The target is the archaeal small ribosomal subunit protein eS17.

Target sequence: MGTVRERAIKRVAYKLVKQYPDLWTEDFEHNKMILSQIAEIKSKVYRNRIAGYITRLKVRERQGTLV

Starting minibinder sequence: DEDDIDVRLKKLSPRQLRALRNFSKPQRGFYRLVRENAGGEEGEYYYDYDDEDYASAFFKRQAAIAESLLAKNPKYRRIIKAYLRALRDLQRAQ

All structures and outcomes described here were computed, and none was measured in an experiment.

## Variant 1: E2D and R8D

Substituting E2D and R8D in the binder left predicted binding about the same, and the starting design remained the parent. Position 2 lost its salt bridge to target R11, while binder K10 gained one to target E40. D8 kept the hydrogen bond to E40, a link between backbones that needs no particular side chain.

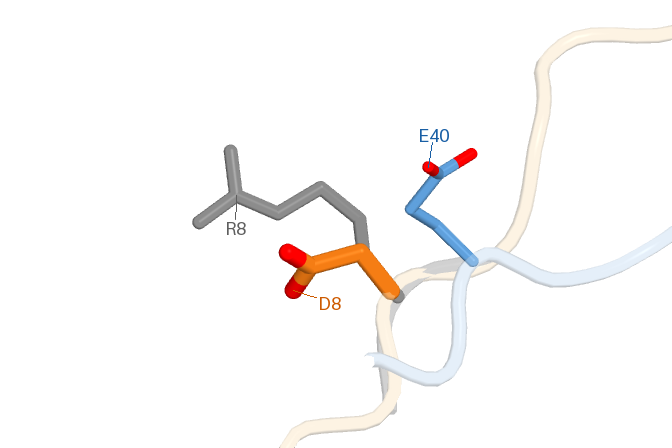
R8D beside target E40, with the old side chain gray, the new one orange and target residues blue. The close-ups each come from a single predicted structure, whose polar contacts are dashed; the text counts only contacts that most of the models share.

## Variant 2: Y31F and F58H

Y31F with F58H came out behind in the prediction. Without its hydroxyl, residue 31 in the first helix lost its hydrogen bond to target H30 and touched only D27. In the second helix, H58 kept target M33 but lost E29. Either substitution could have been responsible.

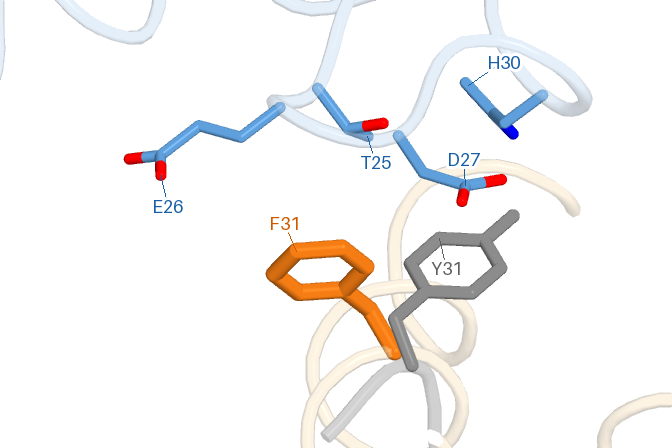
Y31F with target T25, E26, D27 and H30.

## Variant 3: F23Y and S24A

With F23Y and S24A, the design was predicted to bind more tightly and became the parent. Y23 lay against target H30 and M33, as phenylalanine had. A24 gave up serine's hydrogen bonds to target L23 and H30, and binder Y31 also left H30. In exchange, binder Q27 settled against H30 and hydrogen-bonded to target T25 and D27. That rearrangement may explain the gain, though neither substitution was tested alone.

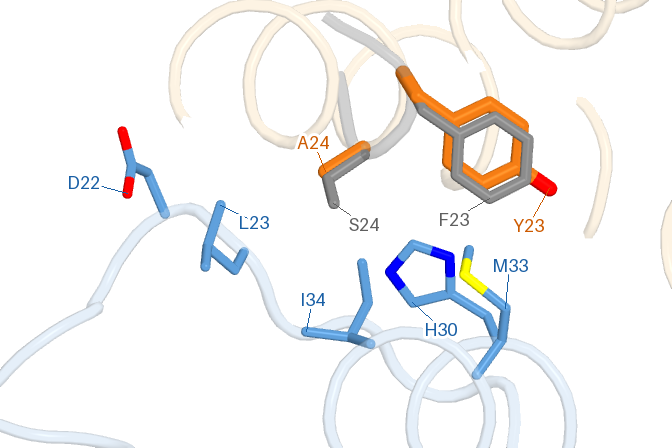
S24A and F23Y with target D22, L23, H30, M33 and I34.

## Variant 4: Y23S and Y49F

The modelled interaction got much weaker with Y23S and Y49F. Serine only grazed target H30 and I34, where the ring had covered H30 and M33. Loop residue 49 lost just a marginal contact with target K44, so the missing ring at 23 seemed the likelier cause.

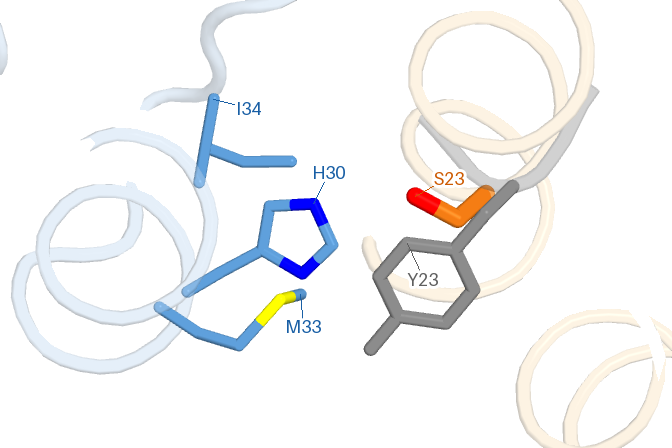
Y23S with target H30, M33 and I34.

## Variant 5: D3E and Y31A

D3E and Y31A put the design behind the parent in the prediction. Position 3 had no lasting target contact in either form. Alanine at 31 removed the ring that had rested on target E26 and D27, which probably accounted for the decline.

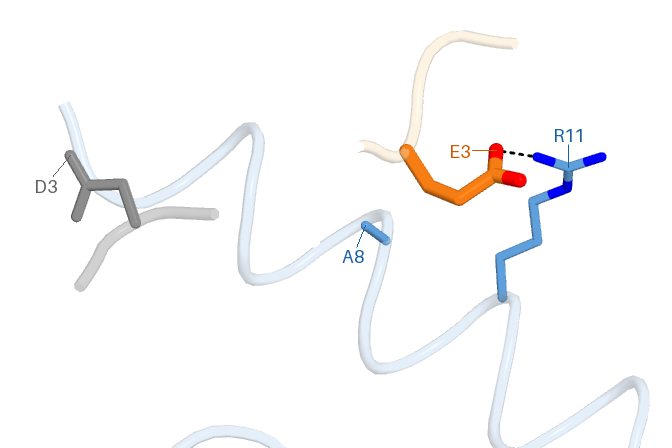
D3E near target A8 and R11, with the old binder laid onto the new pose.

## Variant 6: D51E and L90E

The variant carrying D51E and L90E was predicted to bind far more weakly. Position 51 lost its salt bridge to target R47, and residue 90 in the third helix nearly lost target M33, a nonpolar side chain ill suited to a carboxylate. Hydrogen bonds from binder Q27 and Y54 also disappeared, leaving several possible causes.

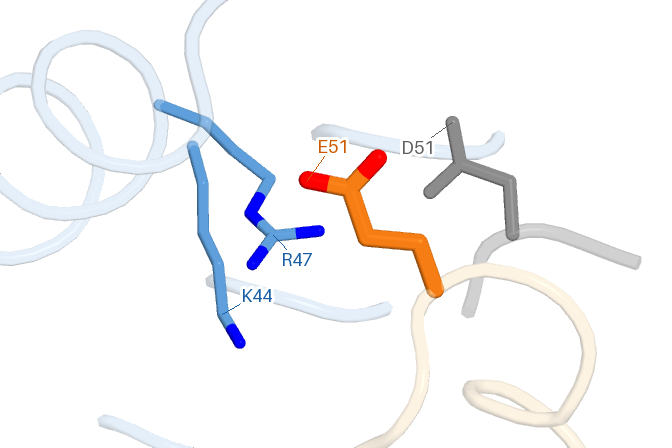
D51E with target K44 and R47.

## Variant 7: E2L and L9M

E2L and L9M made no clear difference to the prediction and were not kept. L2 reached target R5, and M9 in the binder's strand sat more firmly against target L16 and I38. These added contacts brought no evident benefit.

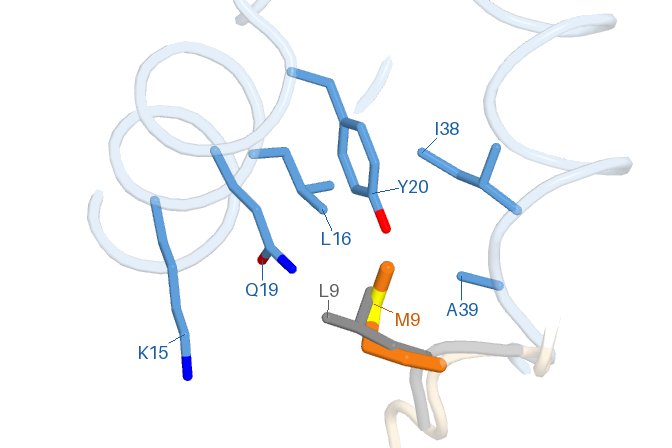
L9M with target K15, L16, Q19, Y20, I38 and A39.

## Variant 8: D3E and Y45G

Pairing D3E with Y45G left the modelled interaction essentially unchanged, and the parent stayed. The loop tyrosine had only brushed target E29, and E3 again made no stable contact. Tolerance of D3E here supported Y31A as the cause of the decline in variant 5.

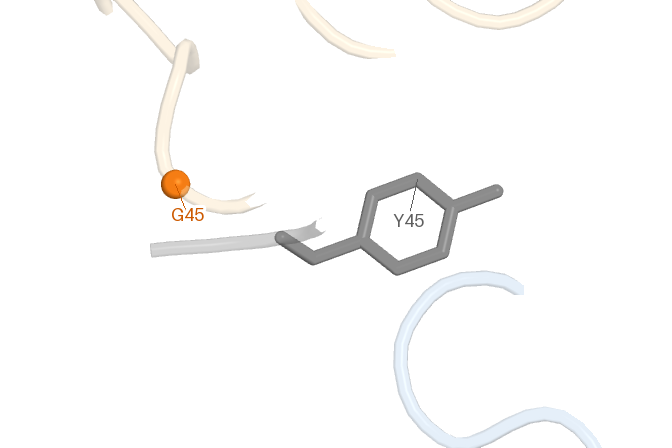
Y45G, with the old binder laid onto the new pose and no target residue close enough to draw.

## Variant 9: V7I and Y46D

V7I and Y46D came out level in the prediction and were not carried forward. Isoleucine preserved the strand's hydrophobic contact with target I41 and added A39. Binder position 46 gave up only a faint contact with target E29.

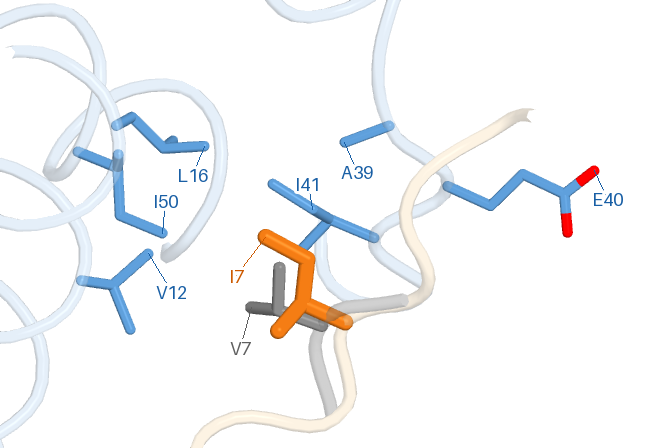
V7I with target V12, L16, A39, E40, I41 and I50.

## Variant 10: I5M and K10D

Predicted binding fell sharply with I5M and K10D. M5 stayed on the target's hydrophobic patch, trading R5 and Y46 for V12 and I50. D10 kept its backbone hydrogen bond to target I38 but lost the bond to S36 and lysine's packing along Q37 to E40. It also put a negative charge beside target E40, making K10D the more plausible cause.

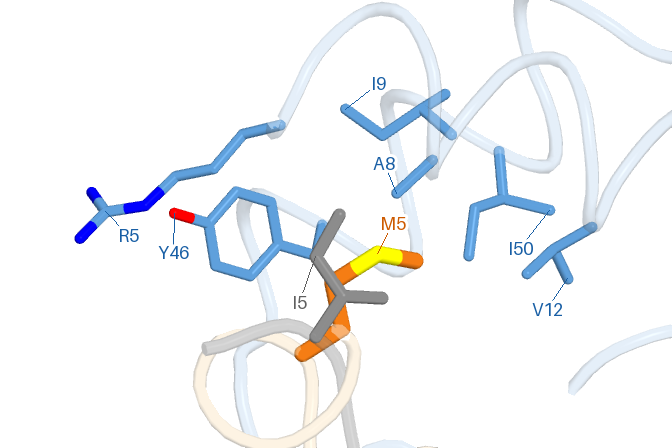
I5M with target R5, A8, I9, V12, Y46 and I50.

## Variant 11: Q27L and Y45K

Q27L with Y45K finished far behind in the prediction. Leucine still lay against target T25 and H30 but could not replace the amide's hydrogen bonds to T25 and D27. Position 45 remained peripheral, suggesting that the polar group at 27 was what mattered.

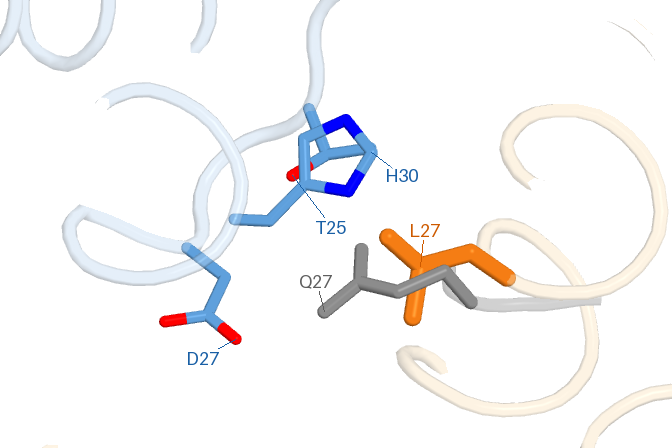
Q27L with target T25, D27 and H30.

## Variant 12: Y54T and F58Q

Y54T and F58Q weakened the modelled interaction. Threonine lost tyrosine's hydrogen bond to target E29 and its contacts with K32 and M33, while Q58 retained only M33. Binder Q27 lost its hydrogen bonds too. A new salt bridge from binder D53 to target R47 apparently could not make up for the missing rings.

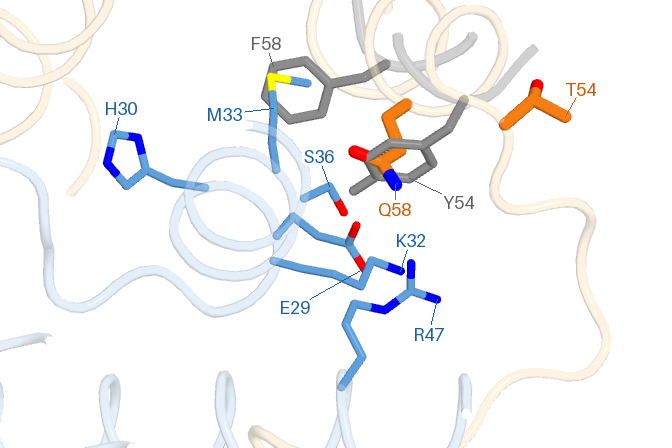
F58Q and Y54T with target E29, H30, K32, M33, S36 and R47.

## Variant 13: E2N and R35K

After E2N and R35K, predicted binding held steady, and the parent was retained. Both sites were at the fringe: N2 just reached target R11, and K35 lost a fleeting contact with target E26.

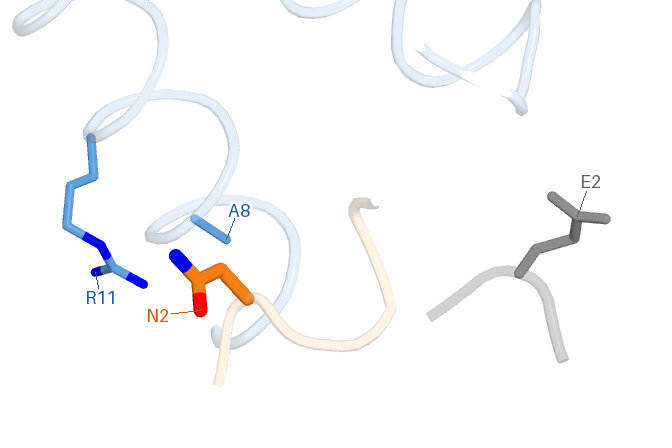
E2N near target A8 and R11, with the old binder laid onto the new pose.

## Variant 14: D6G and L9R

D6G and L9R roughly tied with the parent in the prediction and were set aside. Glycine removed a salt bridge to target K42. R9 lay along target L16 and hydrogen-bonded to Q19, but approached the positive K15. Gains and losses may have cancelled, or each may have been small.

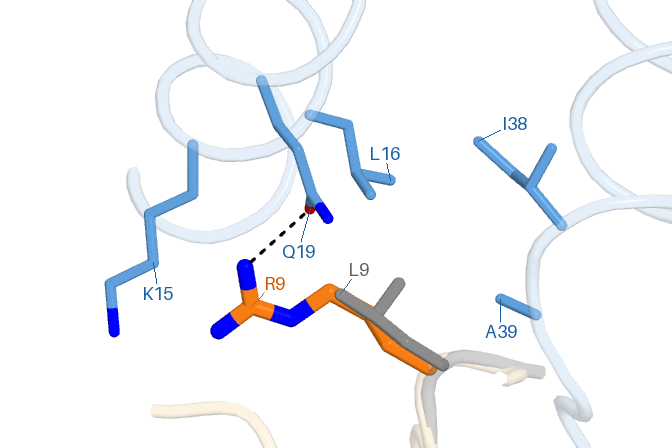
L9R with target K15, L16, Q19, I38 and A39.

## Variant 15: R21K and F58I

Much weaker binding was predicted for R21K with F58I. Lysine kept the charge but not the salt bridge to target D22. I58 held target M33 but lost E29 and H30, and binder Y54 slipped off M33. Every replacement of F58 had accompanied a decline, though always alongside another substitution.

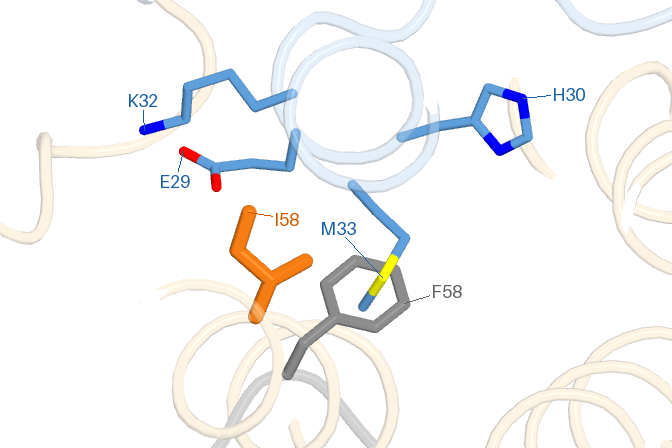
F58I with target E29, H30, K32 and M33.

## Variant 16: D3S and L90D

D3S and L90D made the modelled interaction far weaker. Position 3 remained free of stable contacts, whereas D90 left target M33 and sat near the like-charged E29. Binder Q27 lost its hydrogen bonds, and Y54 its contact with M33. Together with variant 6, this suggested that an acid at 90 unsettles the wider interface.

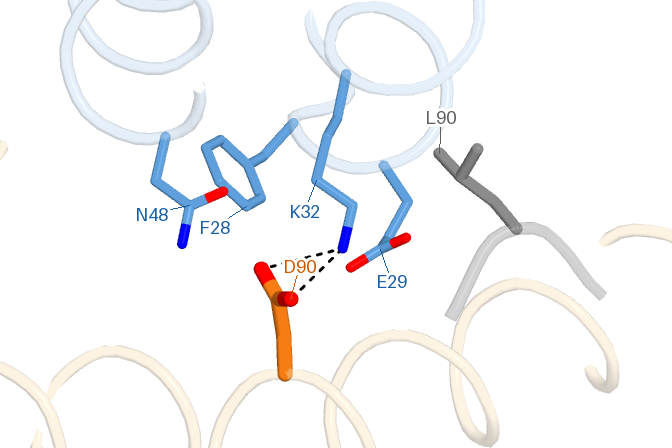
L90D with target F28, E29, K32 and N48, with the old binder laid onto the new pose.

## Variant 17: Q16H and R28A

Q16H with R28A came out ahead in the prediction and became the parent. H16 hydrogen-bonded to target Q37, where glutamine had made no lasting contact. A28 stayed against target T25 but lost arginine's bonds to the backbone of D22 and W24. Binder Q27 gained a hydrogen bond to target H30, and binder F59 reached M33. The new contacts presumably outweighed the losses, but neither substitution could be credited alone.

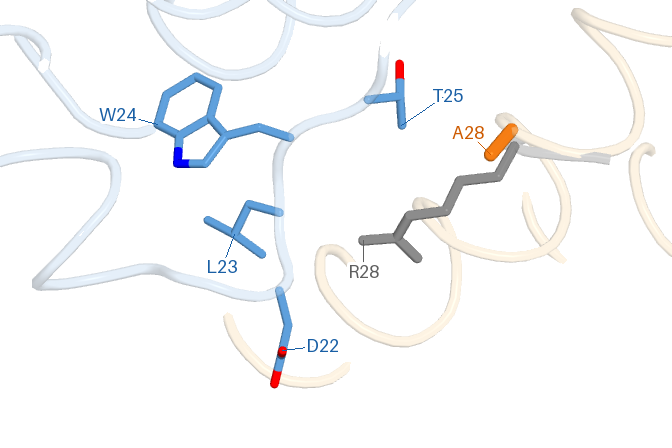
R28A with target D22, L23, W24 and T25.

## Variant 18: I5L and V7L

I5L and V7L were predicted to bind about as well as the new parent and were not adopted. L5 added target V12 and I50, while L7 exchanged V12 for A39. The patch seemed to accept different aliphatic shapes, although losses elsewhere, including binder Q27's bond to target H30, may have masked a gain.

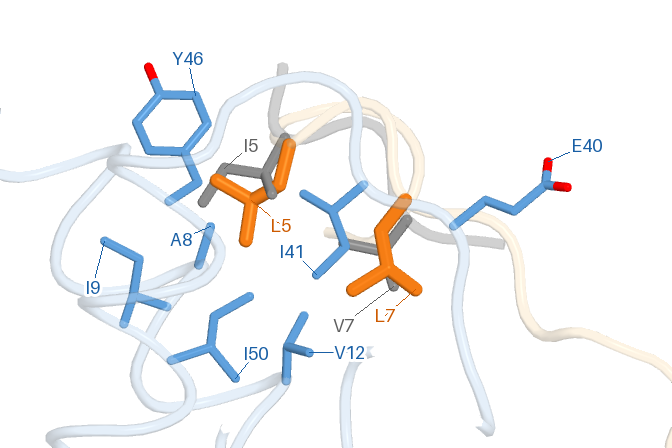
I5L and V7L with target A8, I9, V12, E40, I41, Y46 and I50.

## Variant 19: D51S and Q62N

The prediction hardly moved with D51S and Q62N, so the parent stood. S51 lost the salt bridge to target R47, while binder Y49 gained a backbone hydrogen bond to that residue. Position 62 lost only a glancing contact with target D27. The bridge thus appeared dispensable, pointing further to L90E in variant 6.

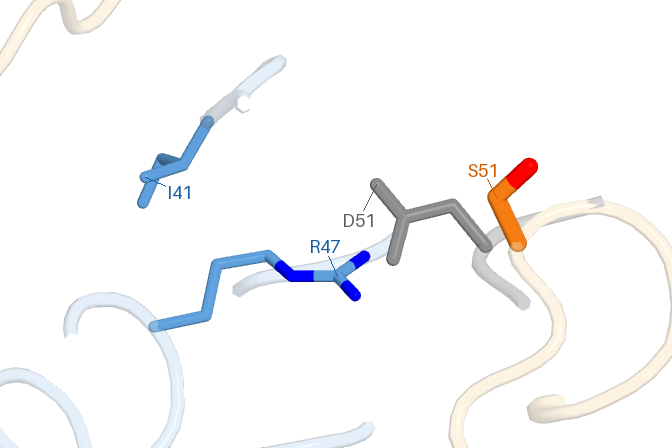
D51S with target I41 and R47.

## The final design and what the predictions favor

The best design was variant 17, which carried F23Y, S24A, Q16H and R28A and was predicted to bind more tightly than the start.

Final sequence: DEDDIDVRLKKLSPRHLRALRNYAKPQAGFYRLVRENAGGEEGEYYYDYDDEDYASAFFKRQAAIAESLLAKNPKYRRIIKAYLRALRDLQRAQ

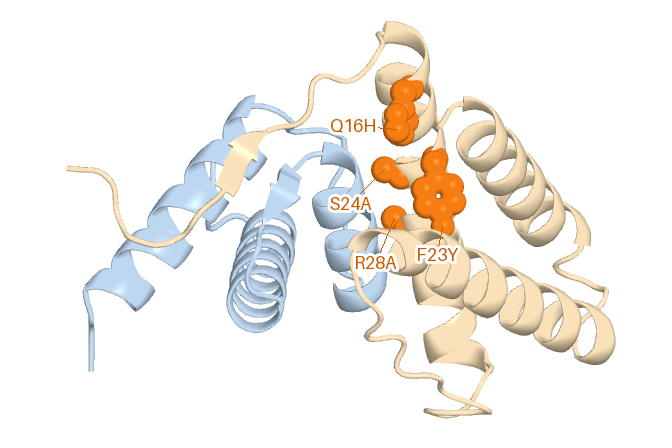
The final complex, with the target pale blue, the binder pale orange and side chains that differ from the start as orange spheres.

The predictions favor a binder that surrounds target M33 and its helical neighbours with large, mostly nonpolar side chains: aromatic rings at 23, 54 and 58, and leucine at 90. Beside this cluster, they favor glutamine at 27 to hydrogen-bond with target T25, D27 and H30, and tyrosine at 31. Alanine at 24 and 28 was favored in combination with Y23 and H16, respectively. Along the target's strand, the preferred arrangement keeps backbone hydrogen bonds from binder positions 8 and 10, lysine at 10, and aliphatic residues at 5 and 7.

The changes to avoid are acids at binder positions 10 and 90, near target E40 and E29, a nonpolar residue at 27, and removal of the interface rings. Arginine is the safer choice at 21. Extra contacts near the binder's N-terminus brought no predicted gain, and the salt bridges from positions 2, 6 and 51 appeared expendable. Because substitutions were always tested in pairs, these preferences for single positions remain inferences.